Biochemist: The target is an SMI1/KNR4 family protein from Bacteria, and the stretch shown may be only one of its domains.
Target sequence: MNNYQELLPTGYQWVKKQSIFGYEPFSQLQPWYLLSEEKIFWVHKNWRTDKKILVFAQRQDCDSLAGINFDENLNEFNEIYLIQGWTPEGFEIIETYKTFWEWFKSVIDDIQEWVEVE
The binder is an antibody Fv, a heavy and a light variable domain.
Starting Fv: VH: EVQLVESGGGLVKPGGSLRLSCAASGFTLSFALMNWVRQAPGKGLEWVGRIGPEYPEQPTDYAAPVKGRFTISRDDSKNTLYLQMNSLKSEDTAVYYCTTRRYIYRTRTVEDYWGQGTLVTVSS VL: QSVLTQPPSVSGAPGQRVTISCTGSSSNIGGGNQVYWYQQLPGTAPKLIIYGNNRRASGVPDRFSASKSGPSASLAITGLQAEDEADYYCQSWDFSPETPRVFGTGTKVTVL
Where does it sit on the target?

Structural biologist: Prefixes H: and L: mark the binder's chains; a residue without a prefix is the target's. Numbering simply runs along each chain, so it isn't Kabat. The structures and the outcomes are all computed, and no experiment has tested any of them. In the starting model, the heavy chain covers a strip of aromatic residues, F41, W47 and W86, and its CDR-H3 reaches the acidic D110 and E113. The light chain sits over F26, Q30 and W114.

Biochemist: Take H:E54G + H:R102H first. What do the old residues do?

Structural biologist: H:E54, in CDR-H2, packs against F41, and H:R102, in CDR-H3, lies on W86. The double mutant is predicted to be strongly beneficial, so it becomes the parent sequence. H:H102 keeps W86 and adds packing and a hydrogen bond to D63, while H:G54 makes only marginal contact. A plausible reason is that histidine offers both an aromatic ring and a polar group, though the two substitutions are not separated.

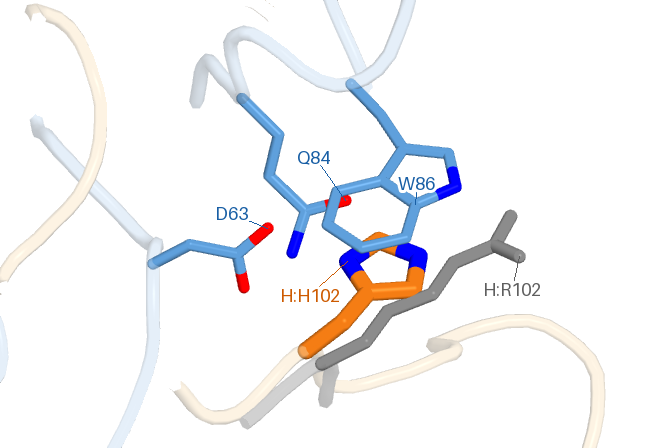
H:R102H with target residues D63, Q84 and W86; the old side chain is gray, the new one orange and the target's residues blue. Here and below, any dashes link polar atoms that lie close in one sampled model; the description keeps to bonds found in a majority of the models.

Biochemist: Next, H:S30D in CDR-H1 with L:F95V in CDR-L3.

Structural biologist: H:S30 packs on W47 and hydrogen-bonds to it; L:F95 packs on F26 and Q30. This mutant is predicted to be strongly deleterious, and the parent sequence stays. H:D30 still touches W47 but loses the hydrogen bond, and L:V95 keeps F26 but not Q30. Valine is smaller than phenylalanine and probably covers less surface, but the aspartate may matter as much.

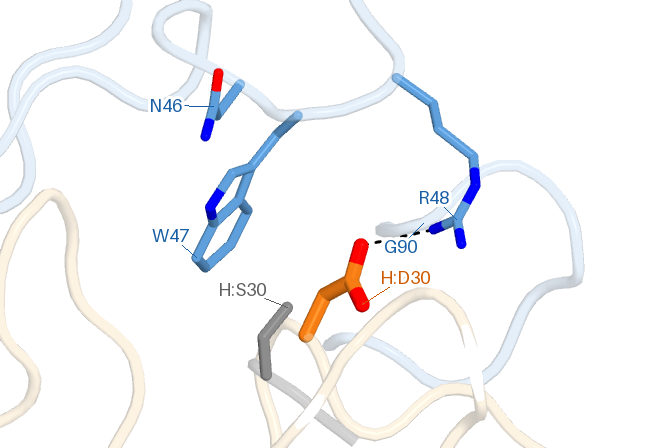
H:S30D with target residues N46, W47, R48 and G90.

Biochemist: What about H:R108S + L:W93Q + L:P97T?

Structural biologist: H:R108 forms a salt bridge with E113, L:W93 packs on Q60, D61 and W114, and L:P97 rests on P25. Replacing all three is predicted to be deleterious, and nothing carries forward. H:S108 and L:T97 have no lasting contact, and L:Q93 turns to F26 and Q30 instead. The likely cost is a lost charge pair and a lost aromatic contact, in shares we can't assign.

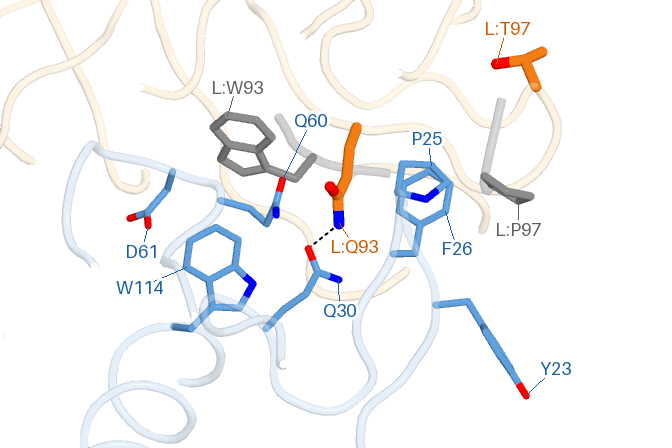
L:W93Q and L:P97T with target residues Y23, P25, F26, Q30, Q60, D61 and W114.

Biochemist: And H:L33S with L:F95L?

Structural biologist: H:L33, in CDR-H1, packs on Q60, and L:F95 again covers F26 and Q30. The pair is predicted to be deleterious, so the parent sequence is unchanged. H:S33 touches nothing steadily, and L:L95 only grazes its old partners. Both substitutions shrink a hydrophobic side chain, which probably leaves the surface less well covered.

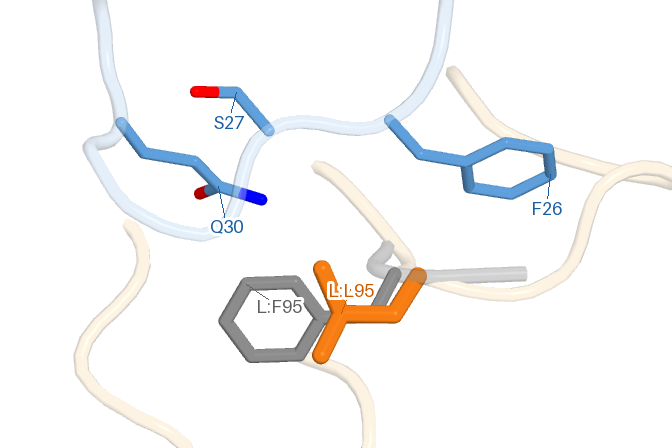
L:F95L with target residues F26, S27 and Q30.

Biochemist: Position H:30 again, now as H:S30R, with L:G32V and L:R55T.

Structural biologist: H:S30 has its W47 contacts, L:G32 is just within reach of W114 and V115, and L:R55 is marginal to E113. The triple mutant is predicted to be deleterious and is set aside. H:R30 packs on W47 without the hydrogen bond, L:V32 gains packing on V115, and L:T55 has no steady contact. That lost hydrogen bond may contribute, but the contacts don't really explain the result.

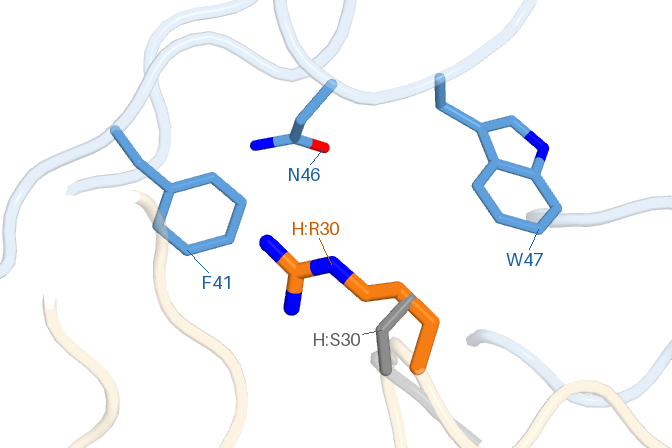
H:S30R with target residues F41, N46 and W47.

Biochemist: Then two neighbors in CDR-H3, H:R101Y + H:H102R.

Structural biologist: H:R101 packs on C62 and pairs backbone to backbone with D63; H:H102 bonds to D63 and packs on D63 and W86. Changing both is predicted to be strongly deleterious, and the parent sequence stands. H:Y101 has only weak contact with D61 and W86, and H:R102 keeps W86 alone. Together they give up the hold on D63, the probable cause.

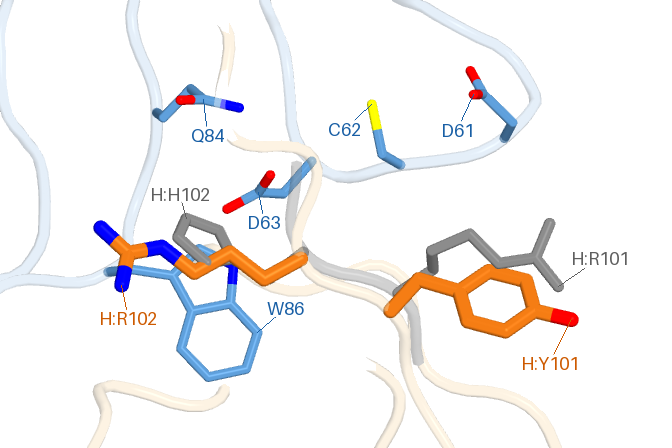
H:R101Y and H:H102R with target residues D61, C62, D63, Q84 and W86.

Biochemist: H:R108Q + L:G32K?

Structural biologist: H:R108 has its salt bridge to E113, and L:G32 lies at the edge of W114 and V115. The mutant is predicted to be strongly deleterious; the parent sequence is kept. H:Q108 finds no steady partner, while L:K32 packs on V115. Glutamine is neutral, so it can't replace the charge pair, though the lysine's share is unknown.

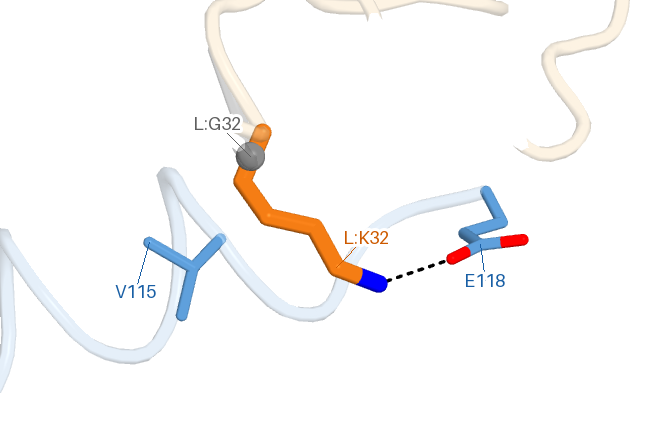
L:G32K with target residues V115 and E118.

Biochemist: Now H:Y55F in CDR-H2, joined to H:H102K.

Structural biologist: H:Y55 packs on N46, and H:H102 engages D63 and W86. This combination is predicted to be deleterious, so neither substitution is retained. H:F55 touches both F41 and N46, whereas H:K102 holds W86 but drops D63. The lost D63 contact is the likelier reason, since the phenylalanine gives up no packing.

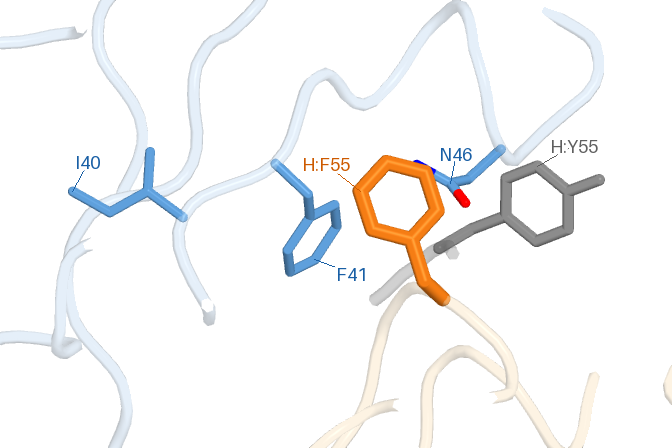
H:Y55F with target residues I40, F41 and N46.

Biochemist: H:F27N + H:Y105K removes two aromatic rings. What do they touch?

Structural biologist: H:F27, in CDR-H1, packs on W86. H:Y105, in CDR-H3, hydrogen-bonds to S64 and packs on S64, L82, Q84 and I94. The double mutant is predicted to be beneficial and becomes the parent sequence. H:N27 hydrogen-bonds to the backbone of W86 and packs on W86, T87 and P88. H:K105 keeps L82 and forms a salt bridge with D110. Opposite charges probably help there, but the pair was scored together.

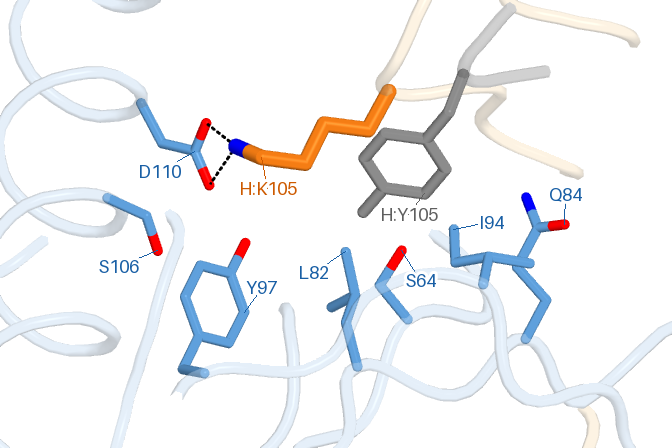
H:Y105K with target residues S64, L82, Q84, I94, Y97, S106 and D110.

Biochemist: From that parent sequence, H:S30V + L:N33H + L:W93Y.

Structural biologist: H:S30 now has no steady contact. L:N33, in CDR-L1, hydrogen-bonds to W114, and L:W93 packs on D61 and W114. The triple mutant is predicted to be beneficial, and all three substitutions carry forward. H:V30 packs on W47, L:H33 adds Q30 while keeping its bond to W114, and L:Y93 holds the same two residues as the tryptophan. Valine's hydrophobic side chain plausibly suits W47, but no single change can be credited.

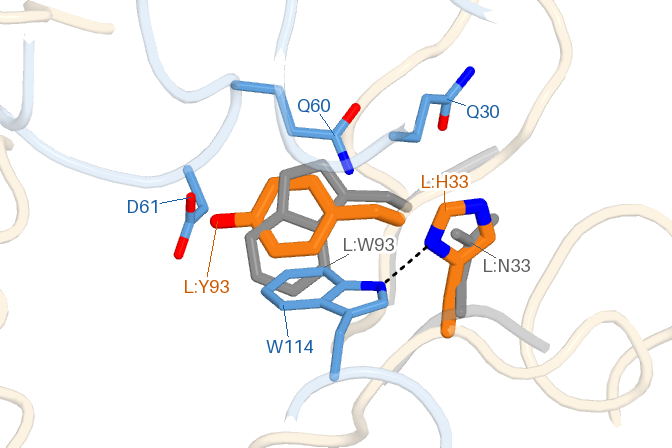
L:W93Y and L:N33H with target residues Q30, Q60, D61 and W114.

Biochemist: What if H:27 goes back to phenylalanine: H:N27F + H:Y103F + L:P97D?

Structural biologist: H:N27 bonds to the backbone of W86 and packs on W86 and T87. H:Y103 packs on C62 and hydrogen-bonds to E113, with its backbone bonded to Q84. L:P97 sits on P25. The mutant is predicted to be deleterious, and the parent sequence remains. H:F27 keeps only W86, H:F103 loses E113, and L:D97 has no steady contact. Phenylalanine lacks tyrosine's hydroxyl, which fits the lost bond, though three changes share the blame.

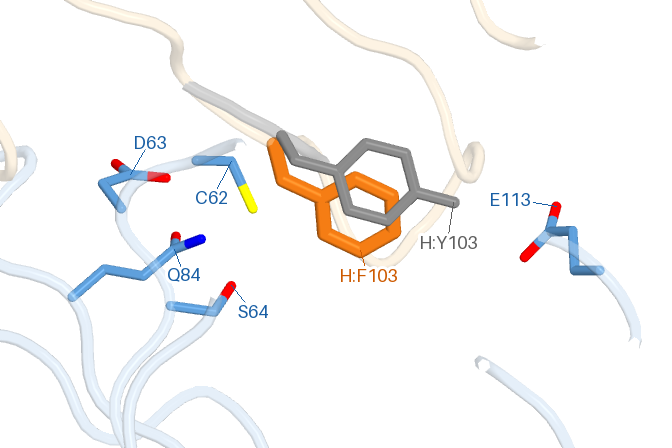
H:Y103F with target residues C62, D63, S64, Q84 and E113.

Biochemist: H:L29W + H:R101Y + H:Y113W?

Structural biologist: H:L29 is marginal to W86, H:R101 packs on D61 and C62 and pairs its backbone with D63, and H:Y113 packs on W86. Together these substitutions are predicted to be strongly deleterious, leaving the parent sequence as it was. The model doesn't settle on a trustworthy placement, so I can't describe new contacts. Added bulk may be hard to fit, but that is a guess.

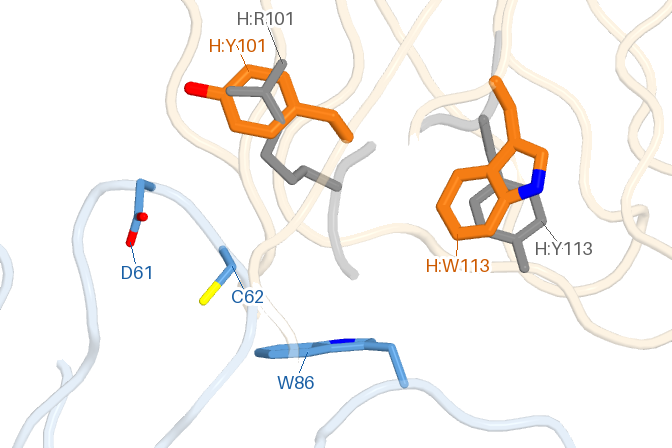
H:R101Y and H:Y113W with target residues D61, C62 and W86.

Biochemist: H:T28I + H:P53G + H:R101Y?

Structural biologist: H:T28 packs on W47 and G90 and pairs its backbone with T87, H:P53 packs on F41 and L65, and H:R101 has the contacts just described. The mutant is predicted to be strongly deleterious and isn't adopted. Again the binding pose is too uncertain to read, so the cause stays open.

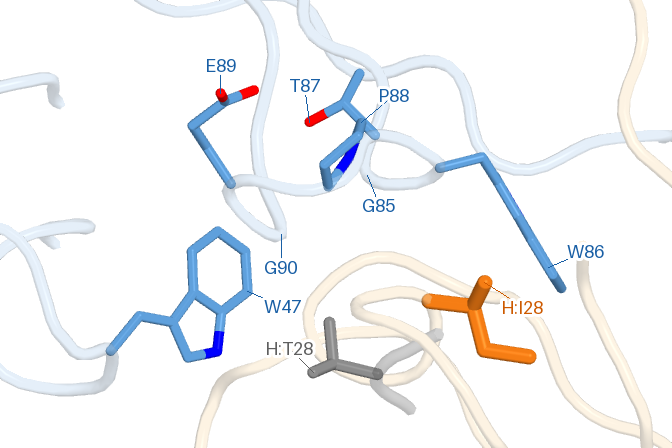
H:T28I with target residues W47, G85, W86, T87, P88, E89 and G90.

Biochemist: A polar choice at H:28, then: H:T28N + H:G52H + H:Y103N.

Structural biologist: H:T28 and H:Y103 have the roles already given, and H:G52, in CDR-H2, is only marginal to Q58. This mutant is predicted to be neutral, so the parent sequence stays. H:N28 keeps the old contacts and adds a bond to the backbone of P88. H:H52 bonds to Q58, and H:N103 trades E113 for D61. H:L33, however, loses D61 and C62, so gains and losses may cancel.

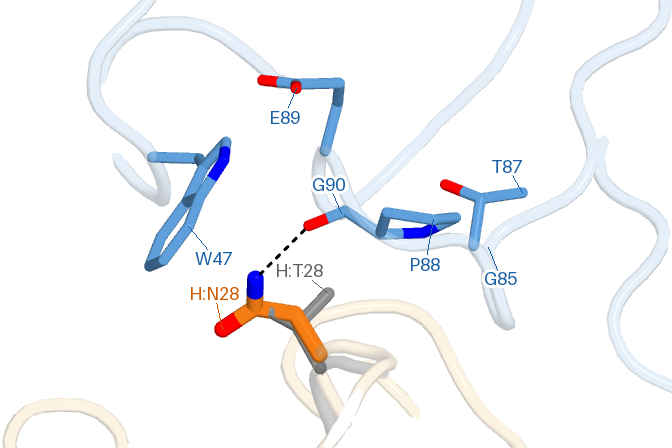
H:T28N with target residues W47, G85, T87, P88, E89 and G90.

Biochemist: H:F31R + H:P59T + H:R101K?

Structural biologist: H:F31, in CDR-H1, packs on F41, V43, N46, W47 and F91. H:P59 is marginal to K39, and H:R101 holds D61, C62 and D63. The triple mutant is predicted to be strongly deleterious; the parent sequence is retained. No reliable pose emerges. Arginine's charge probably suits that hydrophobic patch poorly, but the other two changes cloud the reading.

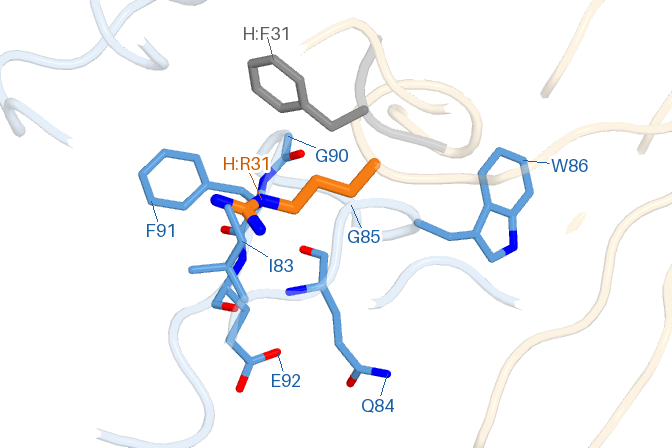
H:F31R, laid onto the earlier design's pose, with target residues I83, Q84, G85, W86, G90, F91 and E92.

Biochemist: And H:F31G + H:G52Y?

Structural biologist: The same phenylalanine goes, along with the glycine near Q58. The pair is predicted to be deleterious and is not carried forward. H:Y52 gains a hydrogen bond to Y33 and packing on Q58, but H:G31 barely reaches W47, G85, W86 and G90. Glycine has no side chain to fill the patch, which likely outweighs what the tyrosine gains.

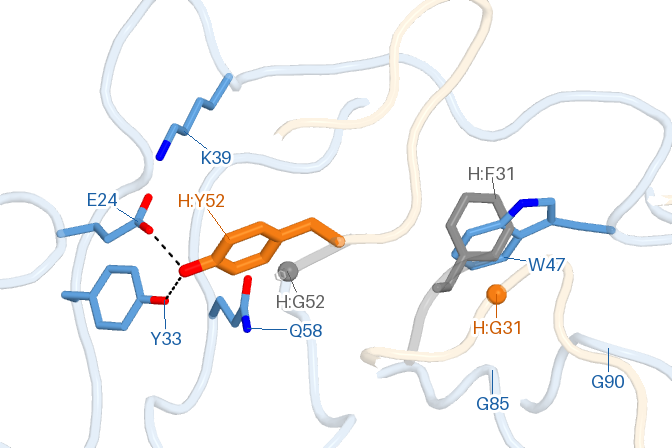
H:F31G and H:G52Y with target residues E24, Y33, K39, W47, Q58, G85 and G90.

Biochemist: Which sequence is the overall best?

Structural biologist: The parent sequence set by H:S30V + L:N33H + L:W93Y, which also carries H:E54G, H:R102H, H:F27N and H:Y105K. It is predicted to be far better than the start.
Final Fv: VH: EVQLVESGGGLVKPGGSLRLSCAASGNTLVFALMNWVRQAPGKGLEWVGRIGPGYPEQPTDYAAPVKGRFTISRDDSKNTLYLQMNSLKSEDTAVYYCTTRHYIKRTRTVEDYWGQGTLVTVSS VL: QSVLTQPPSVSGAPGQRVTISCTGSSSNIGGGHQVYWYQQLPGTAPKLIIYGNNRRASGVPDRFSASKSGPSASLAITGLQAEDEADYYCQSYDFSPETPRVFGTGTKVTVL

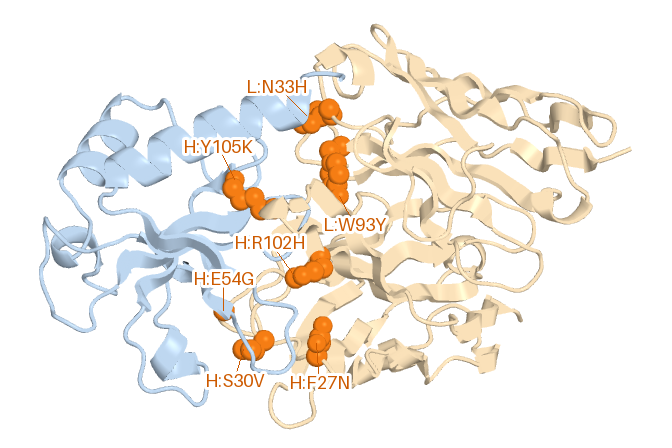
The whole final complex, with the target pale blue, the binder pale orange and the side chains that differ from the start as orange spheres.

Biochemist: So what does this target want from a binder?

Structural biologist: The predictions favor an aromatic ring at H:31 over F41, W47 and F91; glycine and arginine both fare badly there. Beside it, H:30 seems to prefer a small hydrophobic residue to a charged one, and H:28 tolerates asparagine, whereas isoleucine appears only in a failing combination. At H:27, asparagine looks better than phenylalanine.

In CDR-H3, they favor positive charge facing the acids: arginine at H:108 for E113 and lysine at H:105 for D110. Histidine at H:102 suits D63 and W86 better than arginine or lysine does. H:R101 is best left alone, since every mutant that changes it is strongly deleterious, always with other substitutions present. H:103 should probably stay able to hydrogen-bond.

On the light chain, they favor an aromatic at L:93 for W114, phenylalanine at L:95 for F26 and Q30, histidine at L:33, and proline at L:97 against P25. What to avoid is shrinking the hydrophobic contacts, dropping the charge pairs, or putting charge at H:30 or H:31. Most of these substitutions were scored in groups, so each lesson about a single position remains tentative.